The binder covers a mostly helical face of PatD, a cyanobacterial heterocyst frequency control protein, where hydrophobic side chains lie among polar and charged ones. It is a 72-residue minibinder that presents its second and third helices and the loop between them.

The target sequence is: MLPKSHFPLLSDWLNLLVEFQKIFTSNSDDIDQIFSQWRKIQNYLQTEIMTFEENNIDISAFPQWQSWQRETHRYWKLINTELLFWKSSVSPSTKQKRKESVLQHLQGMIQLTIKNQ

The starting binder is: MSSRKARRLRRALRRLLRRYRRAFRRGTFDPDEIQDAFLDYAEYYFDDDDELDVLEEYVAEVLELLEEARAA

Predicted complex (target, then binder):
Amino acid sequence: MLPKSHFPLLSDWLNLLVEFQKIFTSNSDDIDQIFSQWRKIQNYLQTEIMTFEENNIDISAFPQWQSWQRETHRYWKLINTELLFWKSSVSPSTKQKRKESVLQHLQGMIQLTIKNQ
Amino acid sequence: MSSRKARRLRRALRRLLRRYRRAFRRGTFDPDEIQDAFLDYAEYYFDDDDELDVLEEYVAEVLELLEEARAA
């Protein structure tokens, strides 16, 4: 019998997000480390979360899971754009504004994941 | 059902990019302004999957313009 497999996915996802938050908050000068962690997040989203099939979850829980998948993907798209604009920004005030926006939306995505555990 | 809103947004983004490409050629380009305008659309359409997909299509074009402005 397959155990309830989506909870490990949520736990792994949460760990990836919290690690990115730590890296981005404490060491925003290390561009390579930041985008290395973000790439891990992107890969996990694409290979594990968005490909999760309905036959791996109770049919009554699938609409909630699907809603979470879509909302998480929307957060990822927004944060990804903000990160790319942050990287390309030269003005310190704009760079700080983008960093704050990334962290705000990242916190929202973290809370969304906790709510669905 | 969502295609009408998405088509309107795509047209608005094309006009936005054309405006800023002209501003770049005229030397009045403000890279922070195009970013803010693009992100305002993203915030407005956050709950709309089709519109966010349209915005994602255009991220590369915005980044290309920003990079061209930095290289000049």
């Amino acid at each position: 019998m397959l155990p309830k497999s989506h909870f490990p996915l949520l736990s792994d996802w949460l760990n990836l997000l919290v690690e990115f938050q730590k890296i981005f908050t404490s060491n925003s000068d290390d561009i390579d480390q930041i985008f290395s962690q973000w790439r891990k997040i992107q890969n996990y989203l694409q290979t594990e979360i968005m490909t999760f099939e309905e036959n791996n979850i109770d049919i009554s829980a699938f609409p909630q899971w699907q809603s979470w998948q879509r909302e998480t993907h929307r957060y990822w798209k927004l944060i990804n754009t903000e990160l790319l604009f942050w990287k390309s920004s030269v003005s310190p005030s704009t760079k700080q504004k983008r960093k704050e926006s990334v962290l705000q939306h990242l916190q929202g995505m973290i809370q969304l994941t906790i709510k669905n555990q | 059902m969502s295609s009408r809103k998405a088509r309107r947004l795509r047209r608005a983004l094309r006009r936005l990019l054309r405006r800023y490409r002209r501003a770049f050629r005229r030397g009045t380009f403000d890279p922070d302004e195009i970013q803010d305008a693009f992100l305002d659309y993203a915030e407005y359409y956050f709950d709309d999957d089709d519109e966010l997909d349209v915005l994602e299509e255009y991220v590369a074009e915005v980044l290309e313009l920003l990079e061209e402005a930095r290289a000049a």

Every structure and outcome here is a computational prediction, and none has been checked by experiment. Each variant is built on the running best and compared with it. Among the residues we discuss, those numbered below 70 belong to the binder and those above 70 to the target. Both chains have an Arg70, so its owner is always stated.

Q: How does predicted affinity change with F46M, in the binder's loop?

A: It falls sharply. Phe46 lies against the target's Arg74, Tyr75 and Leu78, and its backbone hydrogen bonds to Arg74. Met46 keeps only the contact with Leu78. In this design, the broad, rigid ring seems to hold the loop in place as a flexible methionine does not. The starting design remains the running best.

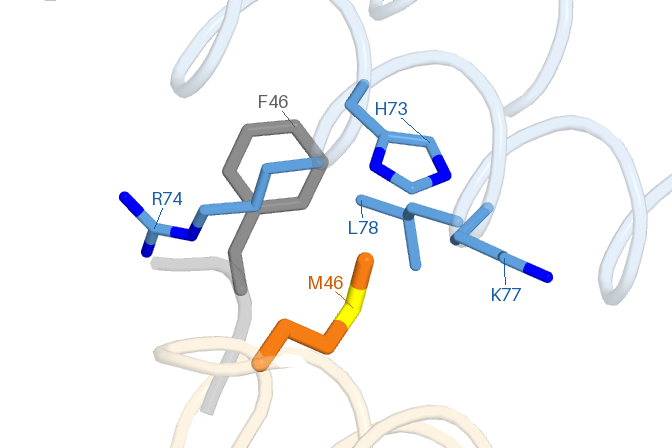
F46M near the target's Arg74, Lys77 and Leu78, with the old binder laid onto the new pose, the old side chain in gray, the new one in orange and target residues in blue. The close-ups each come from a single predicted structure, whose polar contacts are dashed; some don't hold up in repeat predictions, and the text doesn't count them.

Q: What happens to binding if we go with E43Y, on the second helix?

A: It is predicted to improve. Glu43 hydrogen bonds to the target's His105, but it also brings a negative charge close to Glu82. Tyr43 hydrogen bonds to Glu82 instead and rests against Leu78 and His105. The gain plausibly comes from removing the repulsion while covering hydrophobic surface. E43Y is carried forward into the running best.

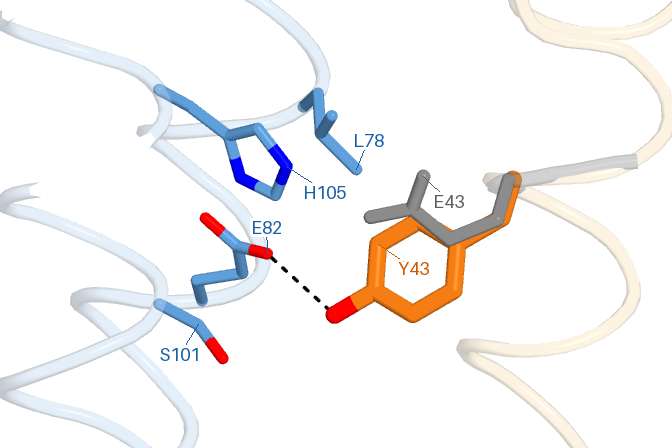
E43Y with the target's Leu78, Glu82 and His105.

Q: Is binding enhanced by L39I on the second helix together with L52I on the third?

A: No, modelled binding is diminished. Ile39 still meets the target's Phe85 and Arg98 but loses leucine's contact with Glu82, while position 52 moves from Arg74 to Lys77. Isoleucine is as hydrophobic as leucine but branches nearer the backbone, so shape may be the issue. We cannot tell which mutation is responsible, and neither is kept.

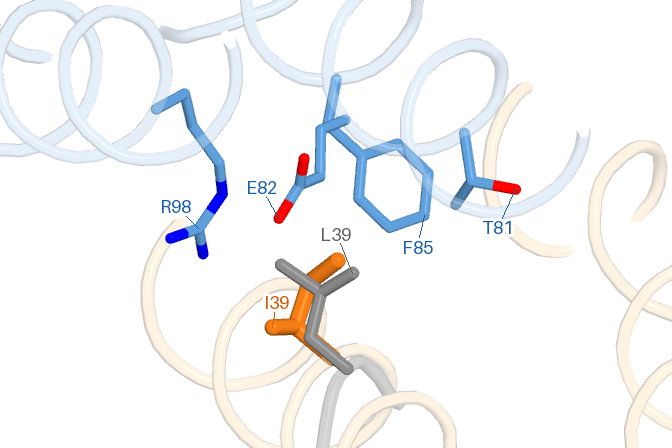
L39I with the target's Thr81, Glu82, Phe85 and Arg98.

Q: How does predicted affinity respond to E56A and L63W, both on the third helix?

A: It holds steady. Ala56 gives up glutamate's packing against the target's Lys77. Trp63 keeps Leu84, loses Phe85 and hydrogen bonds to Ser88, which the binder's Leu66 and Glu67 now also reach. Elsewhere, Leu39 slips off Glu82. Gains and losses may cancel, and the running best stands.

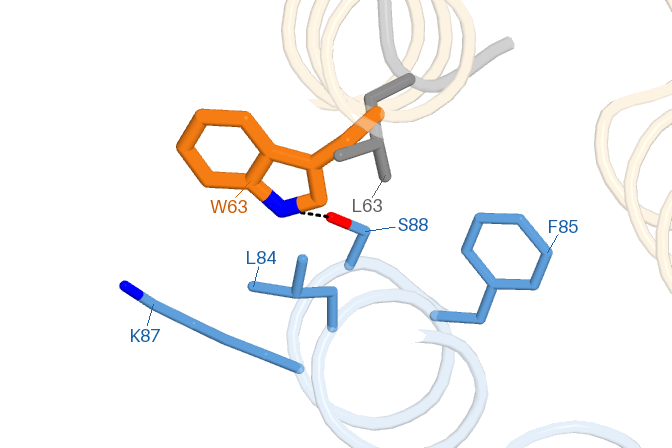
L63W with the target's Leu84, Phe85 and Ser88.

Q: What becomes of binding with D36F and Y43H, both on the second helix?

A: It is predicted to get much weaker. Asp36 forms salt bridges with the target's Lys97 and Arg98, whereas Phe36 can only lie against them. His43 keeps Leu78 but loses His105 and the hydrogen bond to Glu82. Packing of Gln35 on Arg98 and of Leu39 on Glu82 also disappears. Taking an acid away from these positive charges is a likely cost, although the mutations are not separated. Both are dropped.

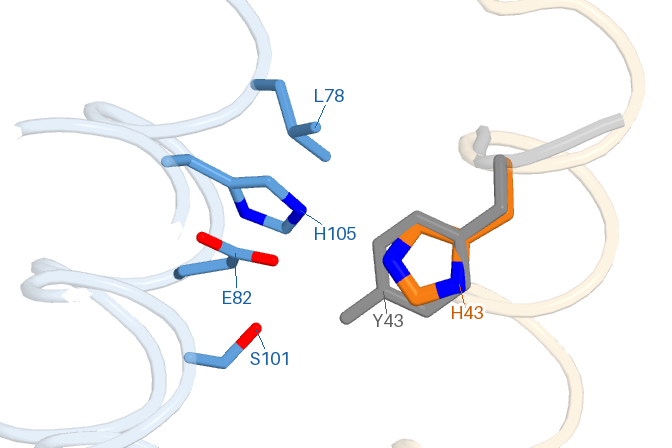
Y43H with the target's Leu78, Glu82 and His105.

Q: Does F38K, on the second helix, enhance binding?

A: No, computed binding is greatly diminished. Phe38 sits against the target's Thr81 and Phe85, while Lys38 finds no stable partner and the binder shifts. Asp32 trades its hydrogen bond to Thr94 for contacts with Val90, the backbone of Pro31 bonds to Arg98, and Gln35 loses its Phe85 packing and Ser89 hydrogen bond. A charged side chain apparently cannot replace the ring on this largely nonpolar patch. Phe38 stays.

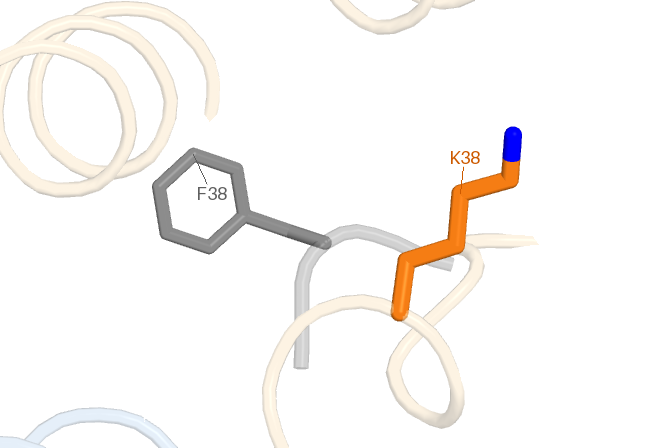
F38K, with the old binder laid onto the new pose and no target residue close enough to be drawn.

Q: What change in predicted affinity follows A42M on the second helix and V59L on the third?

A: Predicted affinity rises. Ala42 hardly reaches the target's Leu78, but Met42 stretches across Lys77, Leu78 and Thr81. Leu59 keeps valine's contact with Thr81 and adds Phe85, and Leu39 now meets Thr81 too. The longer hydrophobic side chains seem to fill spare room around Thr81, though the credit belongs to the pair. Both join E43Y in the running best.

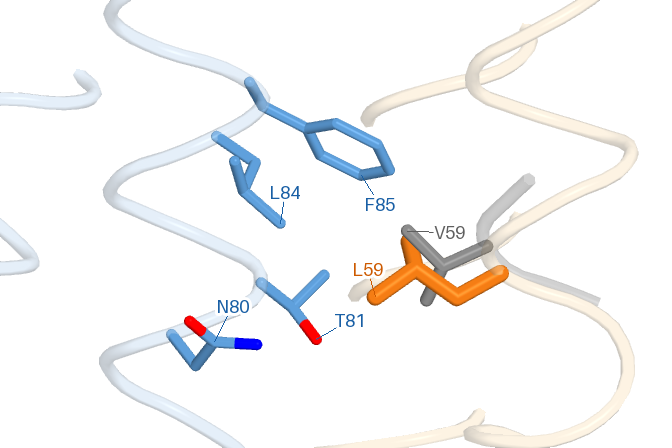
V59L with the target's Thr81, Leu84 and Phe85.

Q: What happens to binding if we make D47E and D48E in the loop?

A: Very little, according to the prediction. Both aspartates only graze the target's Arg74. The longer Glu47 forms a salt bridge with it, while Glu48 stays at the margin. Arg74 already pairs with the binder's Asp49, which may be why another acid adds so little. Neither mutation is kept.

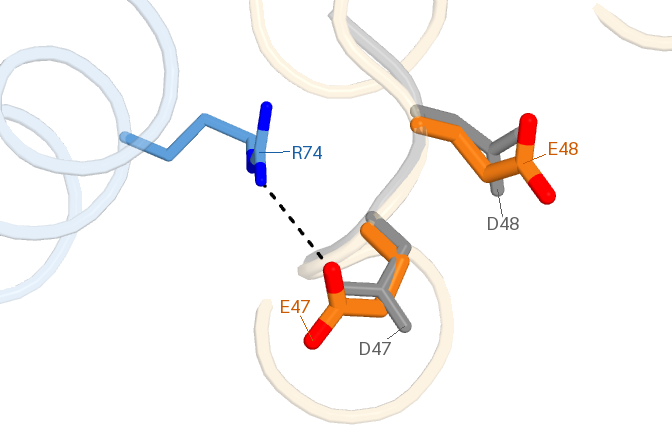
D47E and D48E with the target's Arg74.

Q: Is binding enhanced by E56Y, on the third helix?

A: No, predicted binding is essentially unaltered. Tyr56 lies against the target's Lys77, as glutamate does, and adds a hydrogen bond to Asn80. However, packing is lost between Leu39 and Thr81, Met42 and Lys77, and Asp49 and Arg74. The ring may simply redistribute contacts, and Glu56 stays.

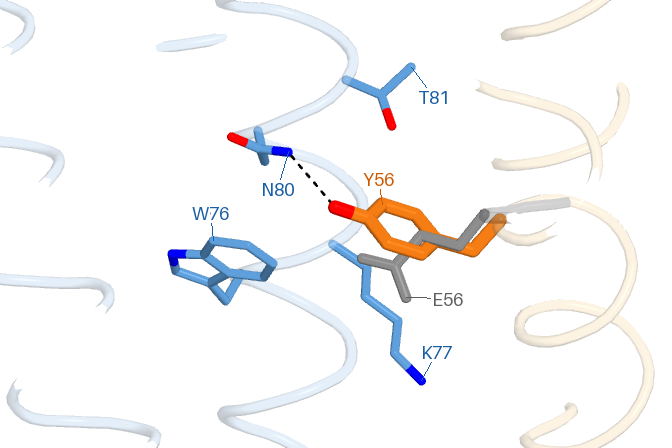
E56Y with the target's Lys77 and Asn80.

Q: Where does predicted affinity go with L39Y on the second helix and E56D on the third?

A: It falls steeply. Leu39 nestles among the target's Thr81, Glu82, Phe85 and Arg98. Tyr39 instead touches Leu78 and Glu82, hydrogen bonding to the latter. Tyr43 loses those same partners, and Met42 leaves Thr81. The shorter Asp56, meanwhile, loses its hold on Lys77. The bulky ring appears to displace its neighbours, and the pair is set aside.

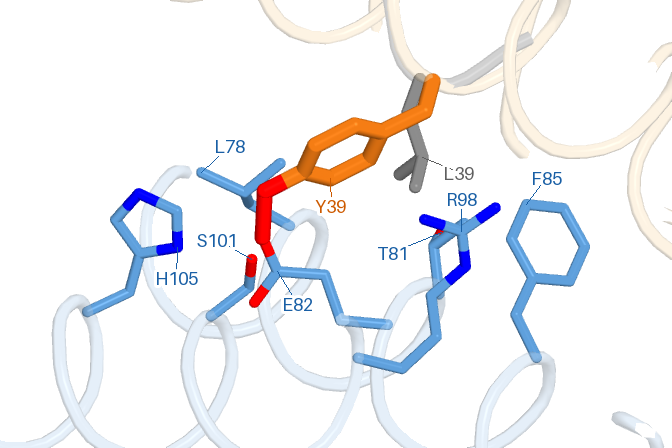
L39Y with the target's Leu78, Thr81, Glu82, Phe85 and Arg98.

Q: What happens to binding with L52E and R70L, both on the binder's third helix?

A: It gets weaker in the model. Leu52 lies along the target's Arg74, whereas Glu52 lies against Lys77. The binder's Arg70 only brushes Ser88 and Val90, and its replacement leucine settles on Ser88. Salt bridges appear from Asp47 to Arg74 and from Glu56 to Lys77, but Leu39, Met42 and Asp49 each lose some packing. The new charge pairs may not repay that loss, though neither mutation can be singled out. The running best is unchanged.

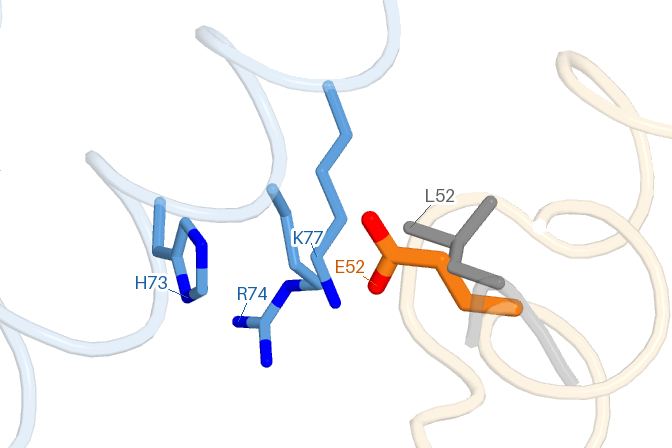
L52E with the target's Arg74 and Lys77.

Q: Do Q35M on the second helix and E56M on the third enhance binding?

A: No, computed binding is much the same. Gln35 hydrogen bonds to the target's Ser89, Arg98 and Phe85 backbone, and lies against Phe85 and Arg98. Met35 gives up the hydrogen bonds and rests on Phe85 and Ser88, while Met56 keeps the contact with Lys77. Nonpolar contact may make up for the polar bonds. Neither mutation is carried forward.

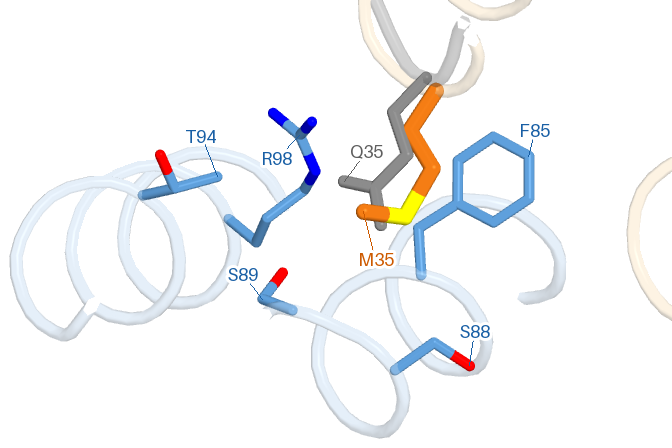
Q35M with the target's Phe85, Ser88, Ser89 and Arg98.

Q: How does D36E, on the second helix, change predicted affinity?

A: It holds steady. Glu36 preserves the salt bridges to the target's Lys97 and Arg98, although Leu39 loses touch with Thr81. These long, flexible basic side chains can presumably accommodate an acid of either length. Asp36 stays.

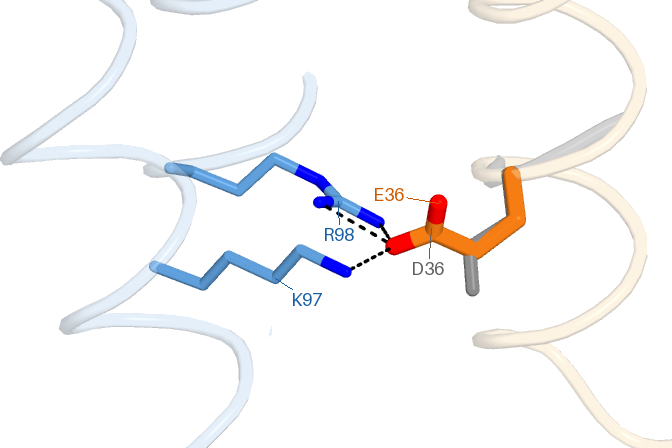
D36E with the target's Lys97 and Arg98.

Q: What happens to binding if we make E56D alone?

A: The prediction is roughly unchanged. Shortening this third-helix acid leaves it scarcely touching the target's Lys77, so that contact seems dispensable. This also points to L39Y as the main cause of the steep fall when the two are combined. We keep Glu56.

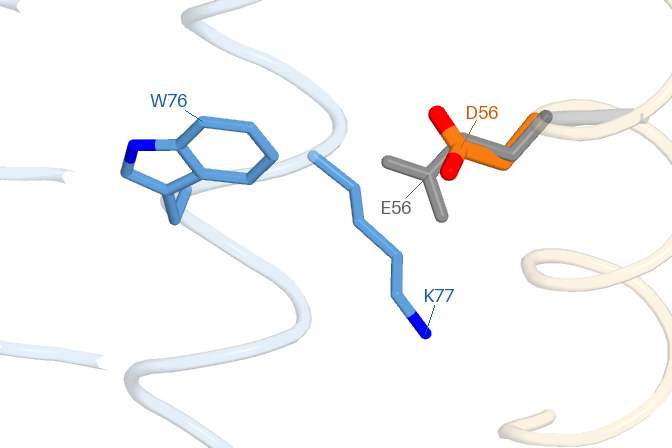
E56D with the target's Trp76 and Lys77.

Q: Is binding enhanced by D49E, on the third helix?

A: No, modelled binding is essentially unaltered. Glu49 keeps aspartate's packing and salt bridge with the target's Arg74 and also reaches the target's Arg70. Asp47 gains a salt bridge to Arg74, while Met42 loses Lys77. Again, either acid seems to serve, and the running best stands.

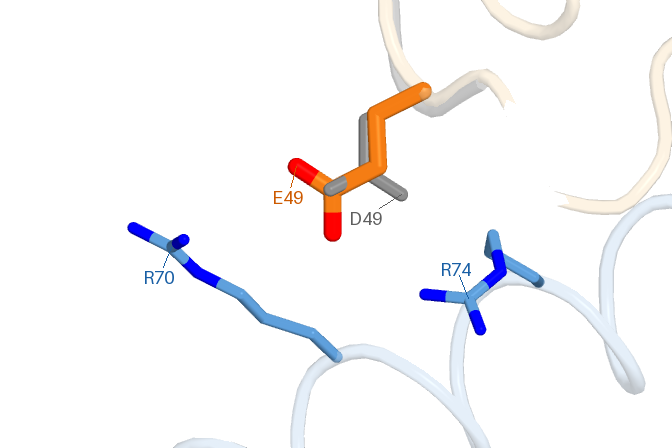
D49E with the target's Arg70 and Arg74.

Q: What does the loop mutation F46M do to predicted affinity in the present running best?

A: This time it holds steady. Met46 loses the target's Tyr75 but retains Arg74 and Leu78, including the backbone hydrogen bond to Arg74. Leu39 and Asp49 lose some packing. Perhaps the mutations adopted since the start steady the interface enough to make the ring optional. A mutation's effect can depend on the design that receives it. Phe46 is retained.

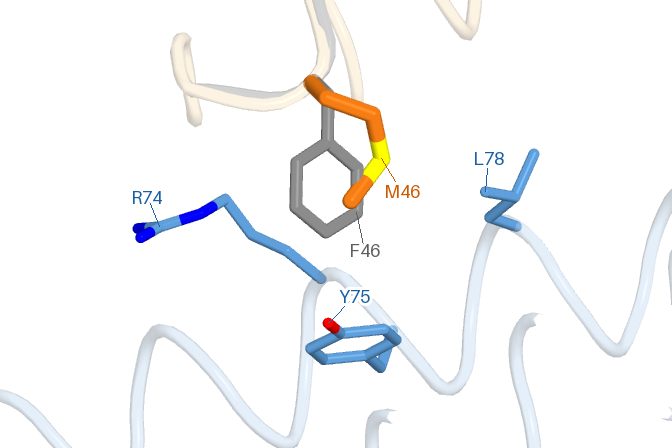
F46M with the target's Arg74, Tyr75 and Leu78.

Q: What happens to binding if we go with Y43L, on the second helix?

A: Nothing much is predicted to change. Leu43 keeps the target's Leu78 but loses His105 and the hydrogen bond to Glu82. This suggests that E43Y helps mainly by replacing a badly placed charge with a side chain that covers Leu78, and that its hydrogen bond matters less. Tyr43 stays.

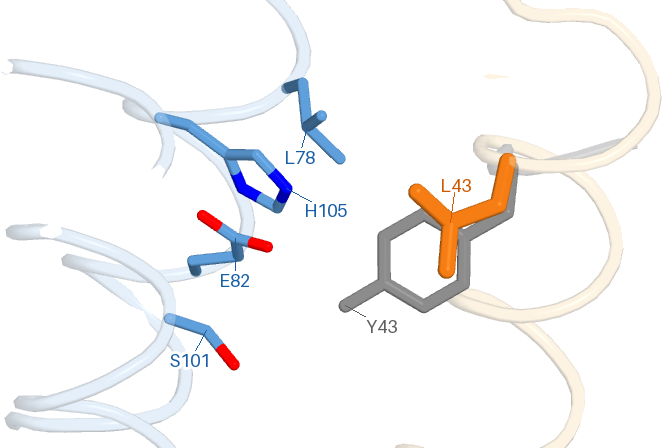
Y43L with the target's Leu78, Glu82 and His105.

Q: Does Q35M, on the second helix, enhance binding by itself?

A: No, predicted binding is about the same. Met35 touches only the target's Phe85, giving up all of glutamine's hydrogen bonds. Such bonds compete with water and may be worth less than they look, though the contacts alone do not settle this. Gln35 stays.

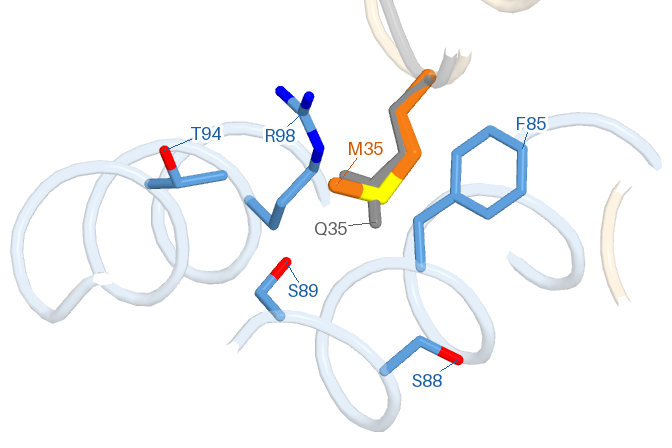
Q35M with the target's Phe85, Ser89 and Arg98.

The best design overall carries A42M, E43Y and V59L. It is predicted to bind far better than the starting design, and its interface is modelled with confidence.

Its sequence is: MSSRKARRLRRALRRLLRRYRRAFRRGTFDPDEIQDAFLDYMYYYFDDDDELDVLEEYLAEVLELLEEARAA

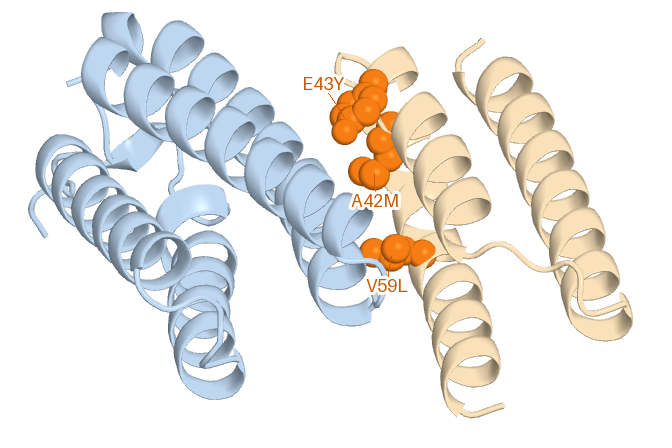
The final complex, with the target in pale blue, the binder in pale orange and the side chains that differ from the start as orange spheres.

What this target wants, as the predictions have it, is close hydrophobic cover over its Leu78, Thr81 and Phe85. They favor the binder's Phe38 and Leu39 at the centre, with the pairing of Met42 and Leu59 filling the space nearby, and Val62, Leu63 and Leu66 lining Phe85. Position 43 suits an uncharged side chain such as tyrosine or leucine. Phenylalanine is the safer choice at 46, since methionine is tolerated only in the improved design.

Around that core, the predictions favor keeping acids opposite the target's basic residues: position 36 facing Lys97 and Arg98, and 49 facing Arg74, with either length accepted. Asp53 pairs with Lys77 but is never varied. Positions 35 and 56 are permissive, and extra polar bonds at the margins bring no clear gain.

The predictions argue against lysine at 38, tyrosine at 39 and glutamate at 43 beside the target's Glu82. Removing the acid at 36, putting isoleucine at 39 and replacing Leu52 also deserve caution, although each is seen only alongside another mutation.